The starting design is an antibody Fv whose heavy-chain (HC) and light-chain (LC) loops sit against an ArnR1-like winged helix-turn-helix domain-containing protein from Nitrososphaeria. The structures and binding effects described here come from computation, and none is measured.

Target sequence: MDKRNRFEIVADILTVLEREGAMYKTQIANKCNLDTRMLGRYIDMLLDARLITHDPDQPRAFIITDEGRRYLILYRRIKQMLSDYEFNLH

Starting design: VH: EVQLVESGGGLVQPGGSLRLSCAASGFFSSDIWLHWVRQAPGKGLEWVASILPSHGVTYYADSVKGRFTISADTSKNTAYLQMNSLRAEDTAVYYCAREYVGSDPPGFDYWGQGTLVTVSS VL: DIQMTQSPSSLSASVGDRVTITCRASQSVQDILAWYQQKPGKAPKLLIYSASNLQSGVPSRFSGSRSGTDFTLTISSLQPEDFATYYCQQYRNTPYTFGQGTKVEIK

Structure prediction before any mutation:
């Protein structure tokens, strides 16, 4: 029942975009279990960080960038490292 | 209330340049798309260009790509259309229009009065 | 590019008539379609957005519907102020495209 931290929420958003392609804000909010206002703040941050961008043909839709895919690779590797050390972490 | 006012239209020779302005009052409090739509005399509506000023994202019709540049100055609540290498077929009334960025795309809900651009020898 | 084919290009009608204007998209635009009214010398006015949602301040005699790539604007009982040109517009994909317009005239 833990609430997701900010890095997990970013990873969830980027994973949905990687899997589904171009998506509207409301579709992302539904898939990631975020309210529209909270998602809006994440979308602004992700655009500023260039982890996502507007779709070239659908201006209201967002797509993951190559830098966003690099974030997912790094995030998943960090998670695996922590899982590999689980009974040694405390 | 939202109000949009275009200016900068006029008569220009082919190959010339004009800069149109769209001054907005009563907004820029959130993400707003600004659009240019033109209408040649006695003809239908043609989308020209769009900008999302908060992130500087722009889109253009193929007929104007490379000749027209849309921009915005959020400190002045104003969008611009720089029109270069003008052609006779660019003759039209140019409207600016607003689209609020929301969860349900609302279409172009506010329009200015238009400004006439005439490209003639 | 997504082409919007609007029909008829003009029609004549009397006050009180039911008027139907259609618009076909060359490919799916989902519900991301608007209808505008334009009177001579004026800017377009938004009537319907998202295919079927009535814009605030627009009379309830206007309605929109979708069946696949076919869209319909209906005026249930035409009023004197409804004589104008009507445009559909897809705003899903750039370039955003309008139908060629339907002029509604007094019979």
């Amino acid at each position: 029942m833990d609430k997701r931290n900010r890095f997990e929420i970013v990873a969830d958003i980027l994973t949905v975009l990687e899997r589904e392609g171009a998506m509207y804000k409301t579709q992302i909010a539904n898939k990631c279990n975020l309210d529209t206002r909270m998602l809006g703040r994440y979308i602004d941050m992700l655009l500023d960080a260039r982890l996502i961008t507007h779709d070239p043909d659908q201006p209201r839709a967002f797509i993951i960038t190559d830098e966003g895919r690099r974030y997912l690779i790094l995030y998943r590797r960090i998670k695996q490292m922590l899982s590999d050390y689980e009974f040694n972490l405390h | 209330e939202v109000q949009l006012v275009e200016s900068g239209g006029g008569l220009v020779q082919p190959g010339g340049s004009l800069r149109l302005s769209c001054a907005a009052s009563g907004f820029f409090s959130s993400d707003i798309w600004l659009h240019w739509v033109r209408q040649a005399p006695g003809k239908g509506l043609e989308w020209v260009a769009s900008i999302l000023p908060s992130h500087g994202v722009t889109y253009y019709a193929d007929s104007v790509k490379g000749r027209f540049t849309i921009s915005a100055d959020t400190s002045k609540n104003t969008a611009y259309l720089q029109m270069n290498s003008l052609r006779a077929e660019d003759t039209a009334v140019y409207y600016c229009a607003r689209e609020y960025v929301g969860s349900d795309p609302p279409g172009f809900d506010y329009w200015g009065q238009g400004t006439l651009v005439t490209v003639s020898s | 590019d997504i082409q919007m084919t609007q029909s008829p290009s003009s029609l004549s009608a009397s006050v009180g008539d039911r008027v139907t204007i259609t618009c076909r998209a060359s490919q799916s635009v989902q519900d991301i379609l608007a209808w505008y009214q334009q009177k001579p010398g004026k800017a377009p006015k938004l009537l319907i957005y998202s295919a079927s949602n009535l814009q605030s301040g627009v009379p309830s005699r206007f309605s929109g519907s979708r069946s696949g790539t076919d869209f319909t604007l209906t005026i249930s009982s035409l009023q004197p102020e409804d004589f104008a040109t009507y445009y559909c517009q897809q705003y899903r994909n750039t370039p955003y495209t309008f139908g060629q317009g339907t002029k509604v005239e007094i019979k």

Numbering runs sequentially along each chain. HC Trp33, HC Tyr59, LC Thr94 and LC Tyr96 surround target Pro59, while HC Glu99 forms a salt bridge with target Arg60. HC Val57 rests on target His54, HC His55 on target Leu47, and LC Ile32 on target Tyr24. Each step mutates the template, the best design so far.

## Step 1: LC 32

What does LC Ile32Asp do in CDR-L1? It is predicted to boost binding. Isoleucine only packs against target Tyr24. Aspartate keeps that contact, hydrogen-bonds to the tyrosine and forms a salt bridge with target Arg60, so a negative charge appears to suit this spot. LC Arg92 also gains a hydrogen bond to target Tyr24. This becomes the template.

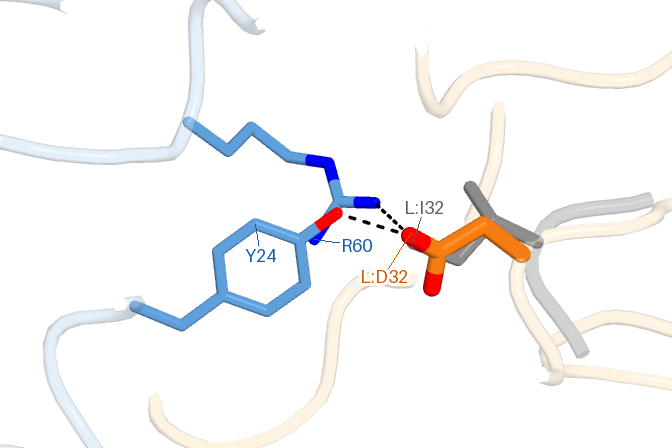
LC Ile32Asp beside target Tyr24 and Arg60, with the old side chain gray, the new one orange and target residues blue. The close-ups each come from a single predicted structure, whose polar contacts are dashed; the description keeps to bonds found in a majority of the models.

## Step 2: HC 52, HC 57 and LC 91

How do HC Leu52Ala, HC Val57Glu and LC Tyr91Phe fare together? They are expected to reduce affinity and are dropped. In CDR-H2, Glu57 adds a hydrogen bond to target Thr53, but the small Ala52 loses leucine's packing on target His54. In CDR-L3, Phe91 gives up tyrosine's packing and backbone hydrogen bond with target Arg60. These losses may outweigh the new hydrogen bonding.

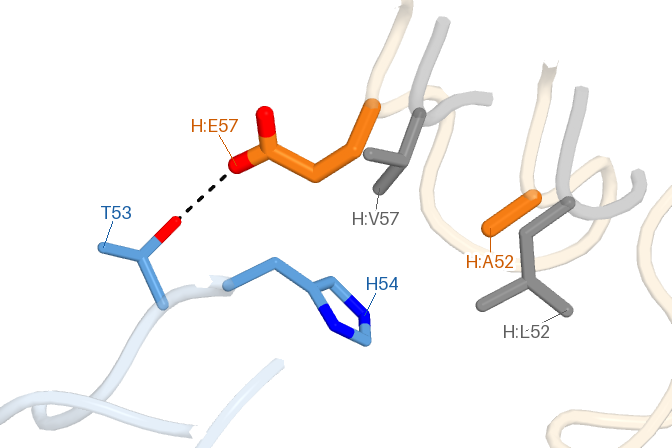
HC Val57Glu and Leu52Ala near target Thr53 and His54.

## Step 3: LC 92

What follows from LC Arg92Tyr in CDR-L3? Binding is predicted to weaken, so arginine stays. Its hydrogen bond to target Tyr24 gives way to ring packing against target Tyr24 and Gln58. The exchange seems unfavorable in this template, though the contacts alone do not settle why.

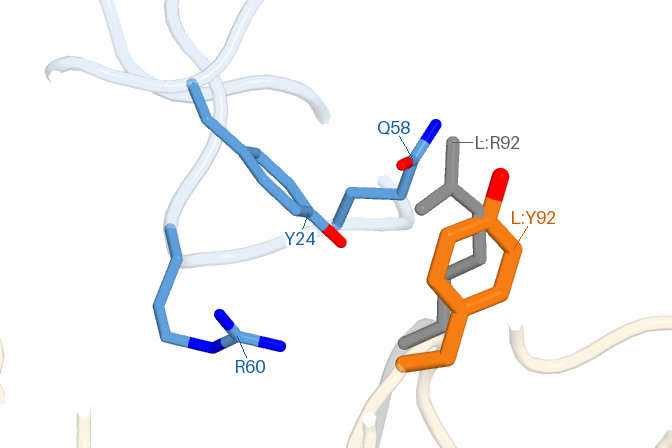
LC Arg92Tyr with target Tyr24, Gln58 and Arg60.

## Step 4: LC 32

How does LC Asp32Tyr compare? It is predicted to diminish binding. The ring still packs on target Tyr24 but loses the hydrogen bond to it and the salt bridge with target Arg60. Charge probably matters more here than bulk, and aspartate is retained.

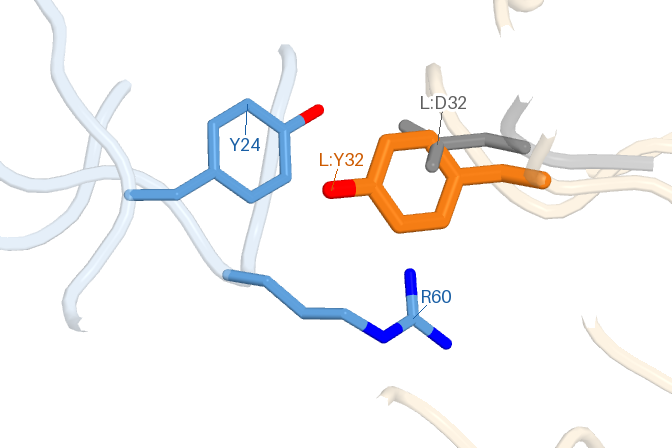
LC Asp32Tyr next to target Tyr24 and Arg60.

## Step 5: HC 55

What happens with HC His55Arg in CDR-H2? The mutation is expected to enhance affinity and is carried forward. Like histidine, arginine packs on target Leu47. It also forms salt bridges with target Asp44 and Asp48 and hydrogen-bonds to the Asp44 backbone. A long, positive side chain seems well matched to this acidic helix face.

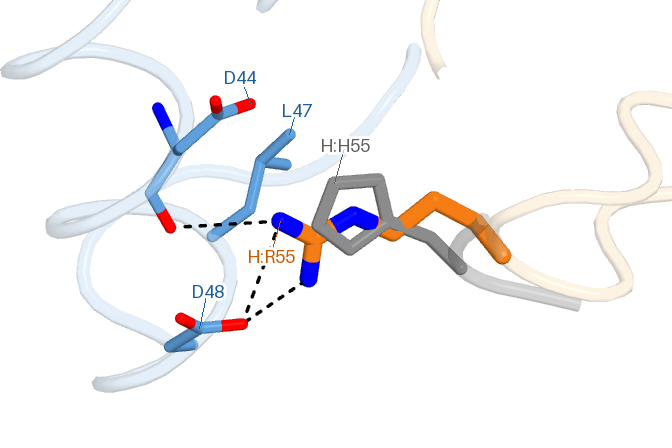
HC His55Arg facing target Asp44, Leu47 and Asp48.

## Step 6: HC 55, HC 103 and LC 32

What comes of HC Arg55Tyr, HC Ser103Arg and LC Asp32Gln? The set is predicted to be severely damaging and is discarded. Tyr55 hydrogen-bonds to target Asp44, and Gln32 to target Tyr24 and Arg60, but neither neutral residue can preserve its predecessor's salt bridging. That loss is a likely cause. Arg103 in CDR-H3, like serine, only grazes target Thr26.

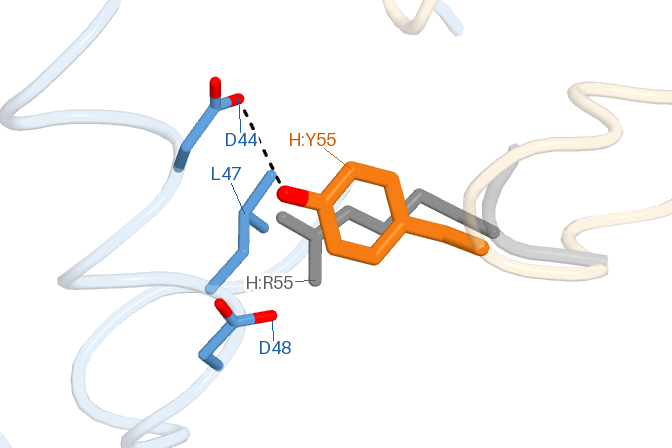
HC Arg55Tyr with target Asp44, Leu47 and Asp48.

## Step 7: HC 106, LC 92 and LC 93

How do HC Pro106Gly, LC Arg92Tyr and LC Asn93Arg perform? Together they are predicted to strengthen binding, and all enter the template. Asn93 scarcely reaches the target, whereas Arg93 packs along target Asp57 and Gln58, forming a salt bridge with the first and a hydrogen bond with the second. Tyr92 trades the hydrogen bond to target Tyr24 for packing on target Gln58.

Gly106 makes little contact, but nearby HC Asp104 gains packing on target Tyr24 and hydrogen bonds to the backbone of target Lys25 and Thr26. Glycine's flexibility may let CDR-H3 settle differently. No single mutation can take the credit, and Arg92Tyr alone was unfavorable earlier.

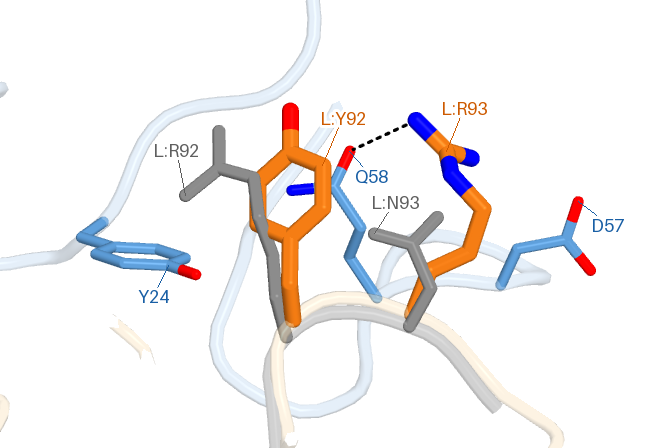
LC Arg92Tyr and Asn93Arg near target Tyr24, Asp57 and Gln58.

## Step 8: HC 104, LC 32 and LC 91

What is the effect of HC Asp104Glu, LC Asp32Val and LC Tyr91Gln? Affinity is expected to fall sharply, so the template stands. Glu104 keeps the charge but loses aspartate's hydrogen bonds to target Lys25, Thr26 and Arg60, perhaps because it is too long. Val32 forfeits the salt bridge to target Arg60, and Gln91 the packing against it. Any of these could contribute.

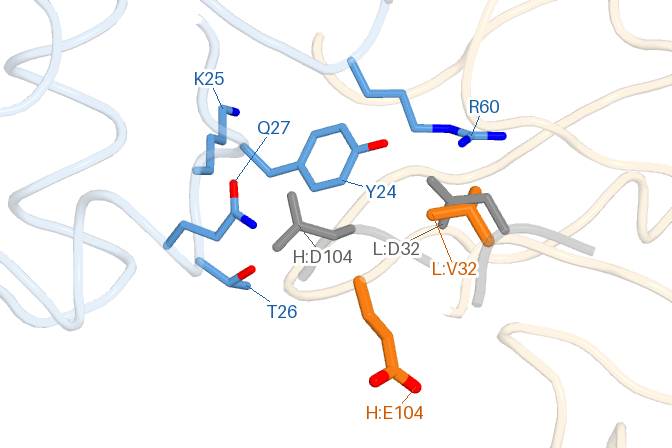
HC Asp104Glu and LC Asp32Val around target Tyr24, Lys25, Thr26, Gln27 and Arg60.

## Step 9: HC 31

Where does HC Asp31Trp in CDR-H1 lead? It is predicted to weaken binding and is set aside. In the template, aspartate forms a salt bridge with target Lys25. Tryptophan merely packs against the lysine, which apparently prefers an oppositely charged partner.

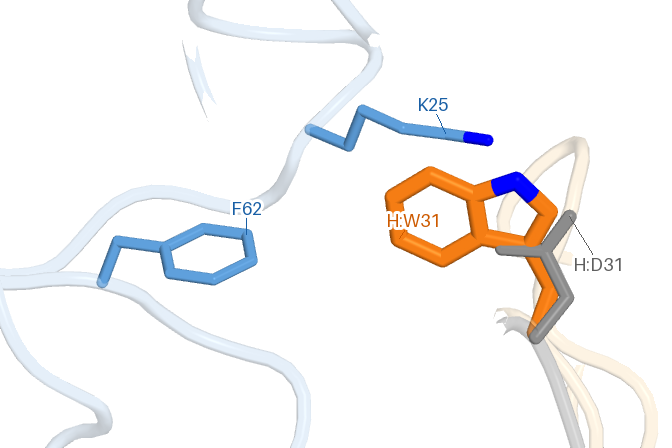
HC Asp31Trp beside target Lys25 and Phe62.

## Step 10: HC 101, HC 103 and HC 105

How do HC Val101Ile, Ser103Glu and Pro105Val affect the design? These CDR-H3 mutations are predicted to diminish binding and are not kept. Their own contacts hardly change: Ile101 still packs on target Arg60, while Glu103 and Val105 remain peripheral. HC Asp104 loses its hydrogen bond to the target Lys25 backbone, which suggests a disturbed loop shape.

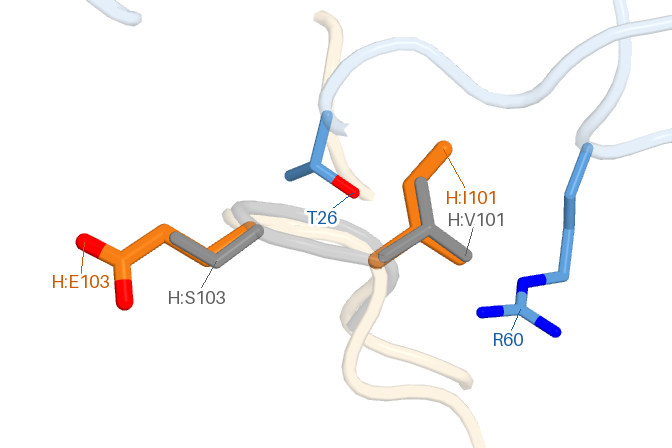
HC Val101Ile and Ser103Glu with target Thr26 and Arg60.

## Step 11: HC 59

What does HC Tyr59Pro do in CDR-H2? It is expected to reduce affinity greatly, and tyrosine stays. Tyrosine packs on target Pro56 and Pro59 and hydrogen-bonds to the target Asp55 backbone. Proline lacks both the reach and the hydroxyl. LC Arg93 and Thr94 also lose contacts with target Asp57, so the hold on this whole loop seems to loosen.

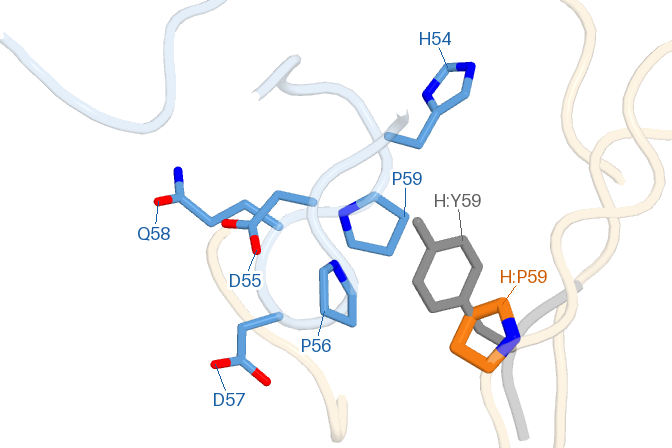
HC Tyr59Pro against the target stretch from His54 to Pro59.

## Step 12: HC 55

How does HC Arg55Phe fare? The prediction is weaker binding, so arginine remains. Phenylalanine packs on target Asp44 and Leu47 but cannot form the salt bridges to target Asp44 and Asp48. Covering the leucine appears insufficient when the flanking acids go unpaired.

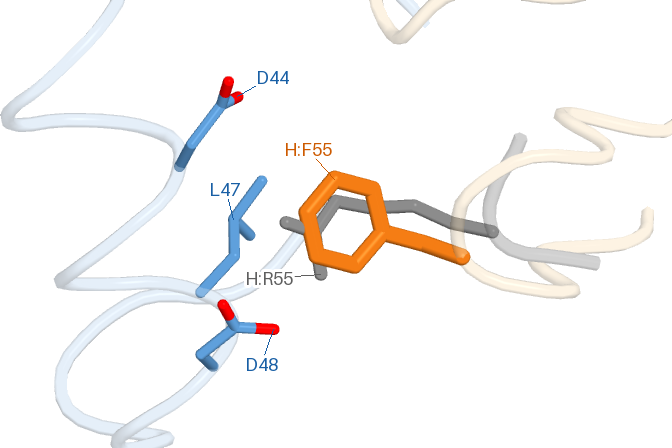
HC Arg55Phe facing target Asp44, Leu47 and Asp48.

## Step 13: LC 32

What results from LC Asp32Glu? It is predicted to be tolerated, with no clear gain, and the template is unchanged. Glutamate loses the hydrogen bond to target Tyr24 but keeps the packing and the salt bridge with target Arg60. This points to negative charge as the key feature here.

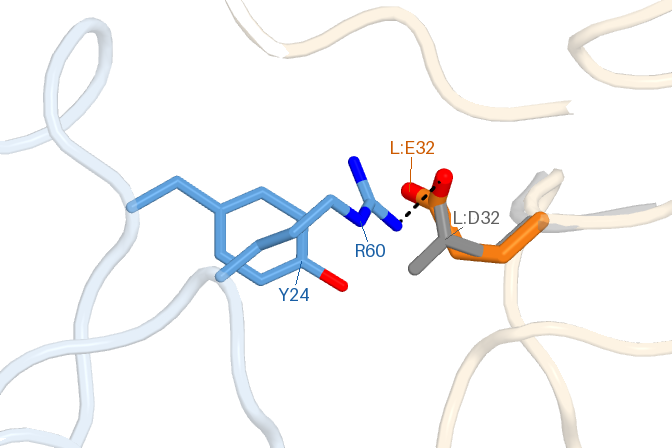
LC Asp32Glu between target Tyr24 and Arg60.

## Step 14: HC 103

What about HC Ser103Ala? Predicted binding stays about the same, and serine is kept. Both residues only brush target Thr26, so the hydroxyl probably contributes little.

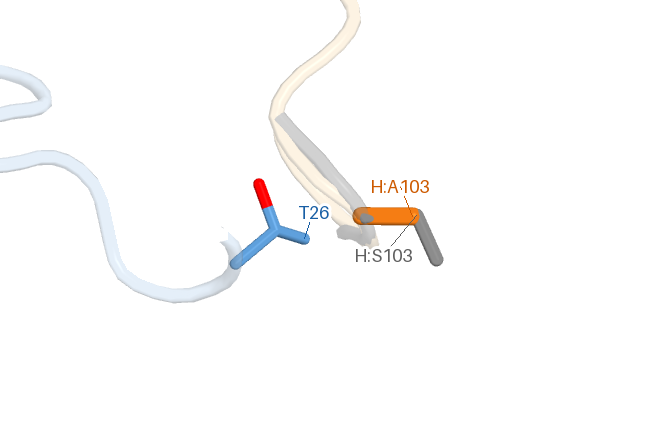
HC Ser103Ala near target Thr26.

## Step 15: LC 92

How does LC Tyr92His turn out? It is expected to leave affinity essentially unchanged and is not adopted. Histidine replaces packing on target Gln58 with a hydrogen bond to target Tyr24, while LC Arg93 loses its hydrogen bond to target Gln58. The changes may roughly cancel.

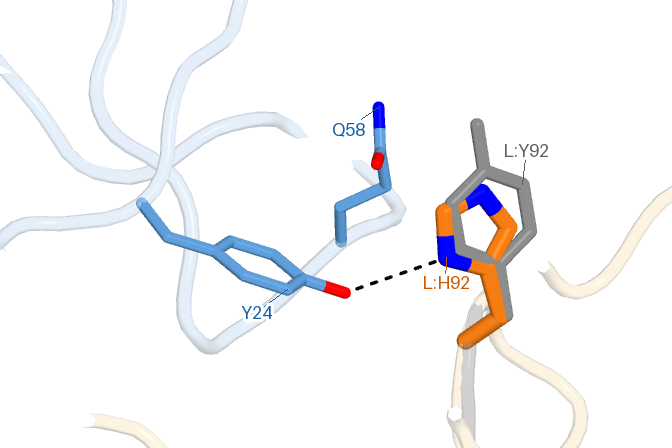
LC Tyr92His with target Tyr24 and Gln58.

## Step 16: HC 103, HC 104 and LC 94

What follows from HC Ser103Val, HC Asp104Met and LC Thr94Arg? They are predicted to be highly damaging and are rejected. The complex cannot be modelled reliably, so the new contacts are unknown. In the template, Asp104 hydrogen-bonds around target Thr26, and Thr94 in CDR-L3 bonds to the target Asp57 backbone and packs on target Pro59. Longer side chains may not fit these sites.

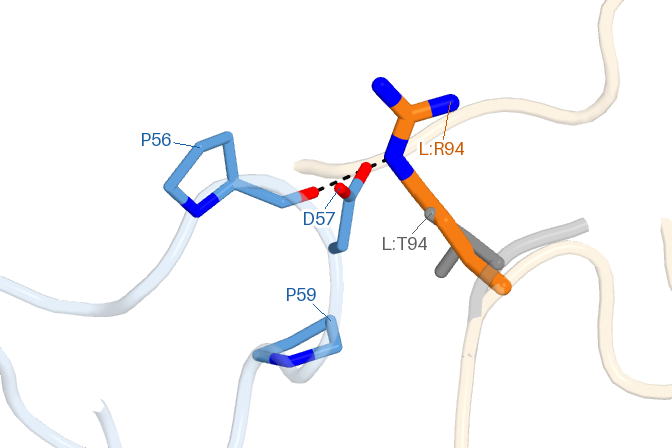
LC Thr94Arg near target Pro56, Asp57 and Pro59.

## Step 17: HC 31, LC 32 and LC 96

How do HC Asp31Phe, LC Asp32Ser and LC Tyr96Phe act together? They are predicted to weaken binding substantially and are left out. Phe31 and Ser32 lose the salt bridges to target Lys25 and Arg60, respectively, and HC Asp104 loses its hold on the backbone of target Lys25 and Thr26. Phe96 in CDR-L3 still packs on target Pro59, so the lost acids are the likelier cause.

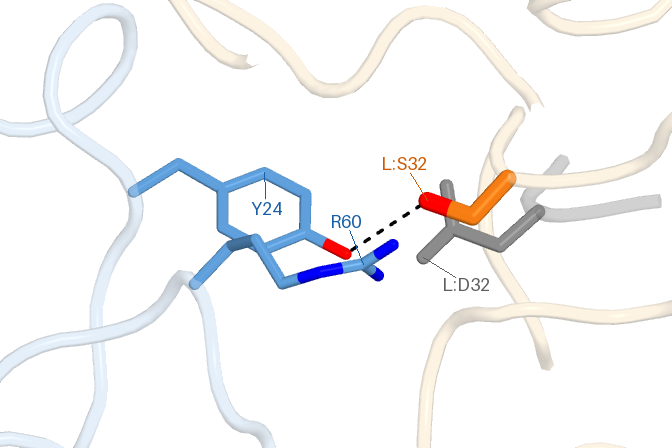
LC Asp32Ser beside target Tyr24 and Arg60.

## What the target wants

The best design comes from step 7 and carries HC His55Arg and Pro106Gly with LC Ile32Asp, Arg92Tyr and Asn93Arg. It is predicted to bind far better than the starting design, with a confidently modelled interface.

Final design: VH: EVQLVESGGGLVQPGGSLRLSCAASGFFSSDIWLHWVRQAPGKGLEWVASILPSRGVTYYADSVKGRFTISADTSKNTAYLQMNSLRAEDTAVYYCAREYVGSDPGGFDYWGQGTLVTVSS VL: DIQMTQSPSSLSASVGDRVTITCRASQSVQDDLAWYQQKPGKAPKLLIYSASNLQSGVPSRFSGSRSGTDFTLTISSLQPEDFATYYCQQYYRTPYTFGQGTKVEIK

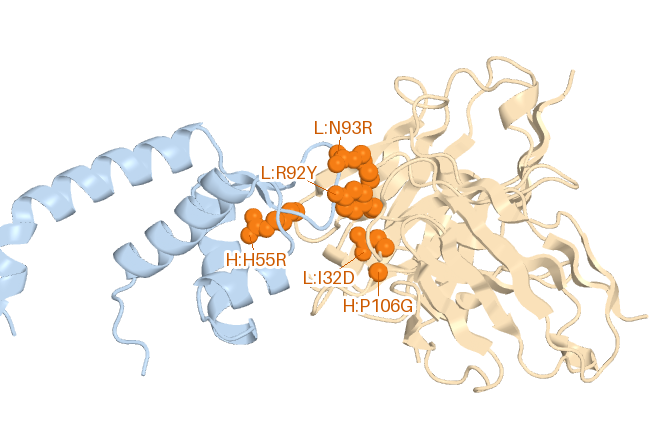
The whole final complex, with the target pale blue, the binder pale orange and side chains that differ from the start as orange spheres.

The predictions favor matching the target's charges: aspartate or glutamate at LC 32 for target Arg60, aspartate at HC 31 for target Lys25, and arginine at HC 55 for target Asp44 and Asp48. They also favor tyrosine at HC 59, lying on target Pro56 and Pro59.

Support is less direct, because it comes from combined mutations, for LC Arg93 and Thr94 along target Asp57, LC Tyr91 on target Arg60, and the short HC Asp104 against target Lys25 and Thr26, with glycine at HC 106. There is some latitude at HC 103 (serine or alanine) and LC 92 (tyrosine or histidine). The predictions argue against trading salt bridges for neutral or aromatic side chains, putting proline at HC 59, and disturbing the CDR-H3 shape that positions Asp104.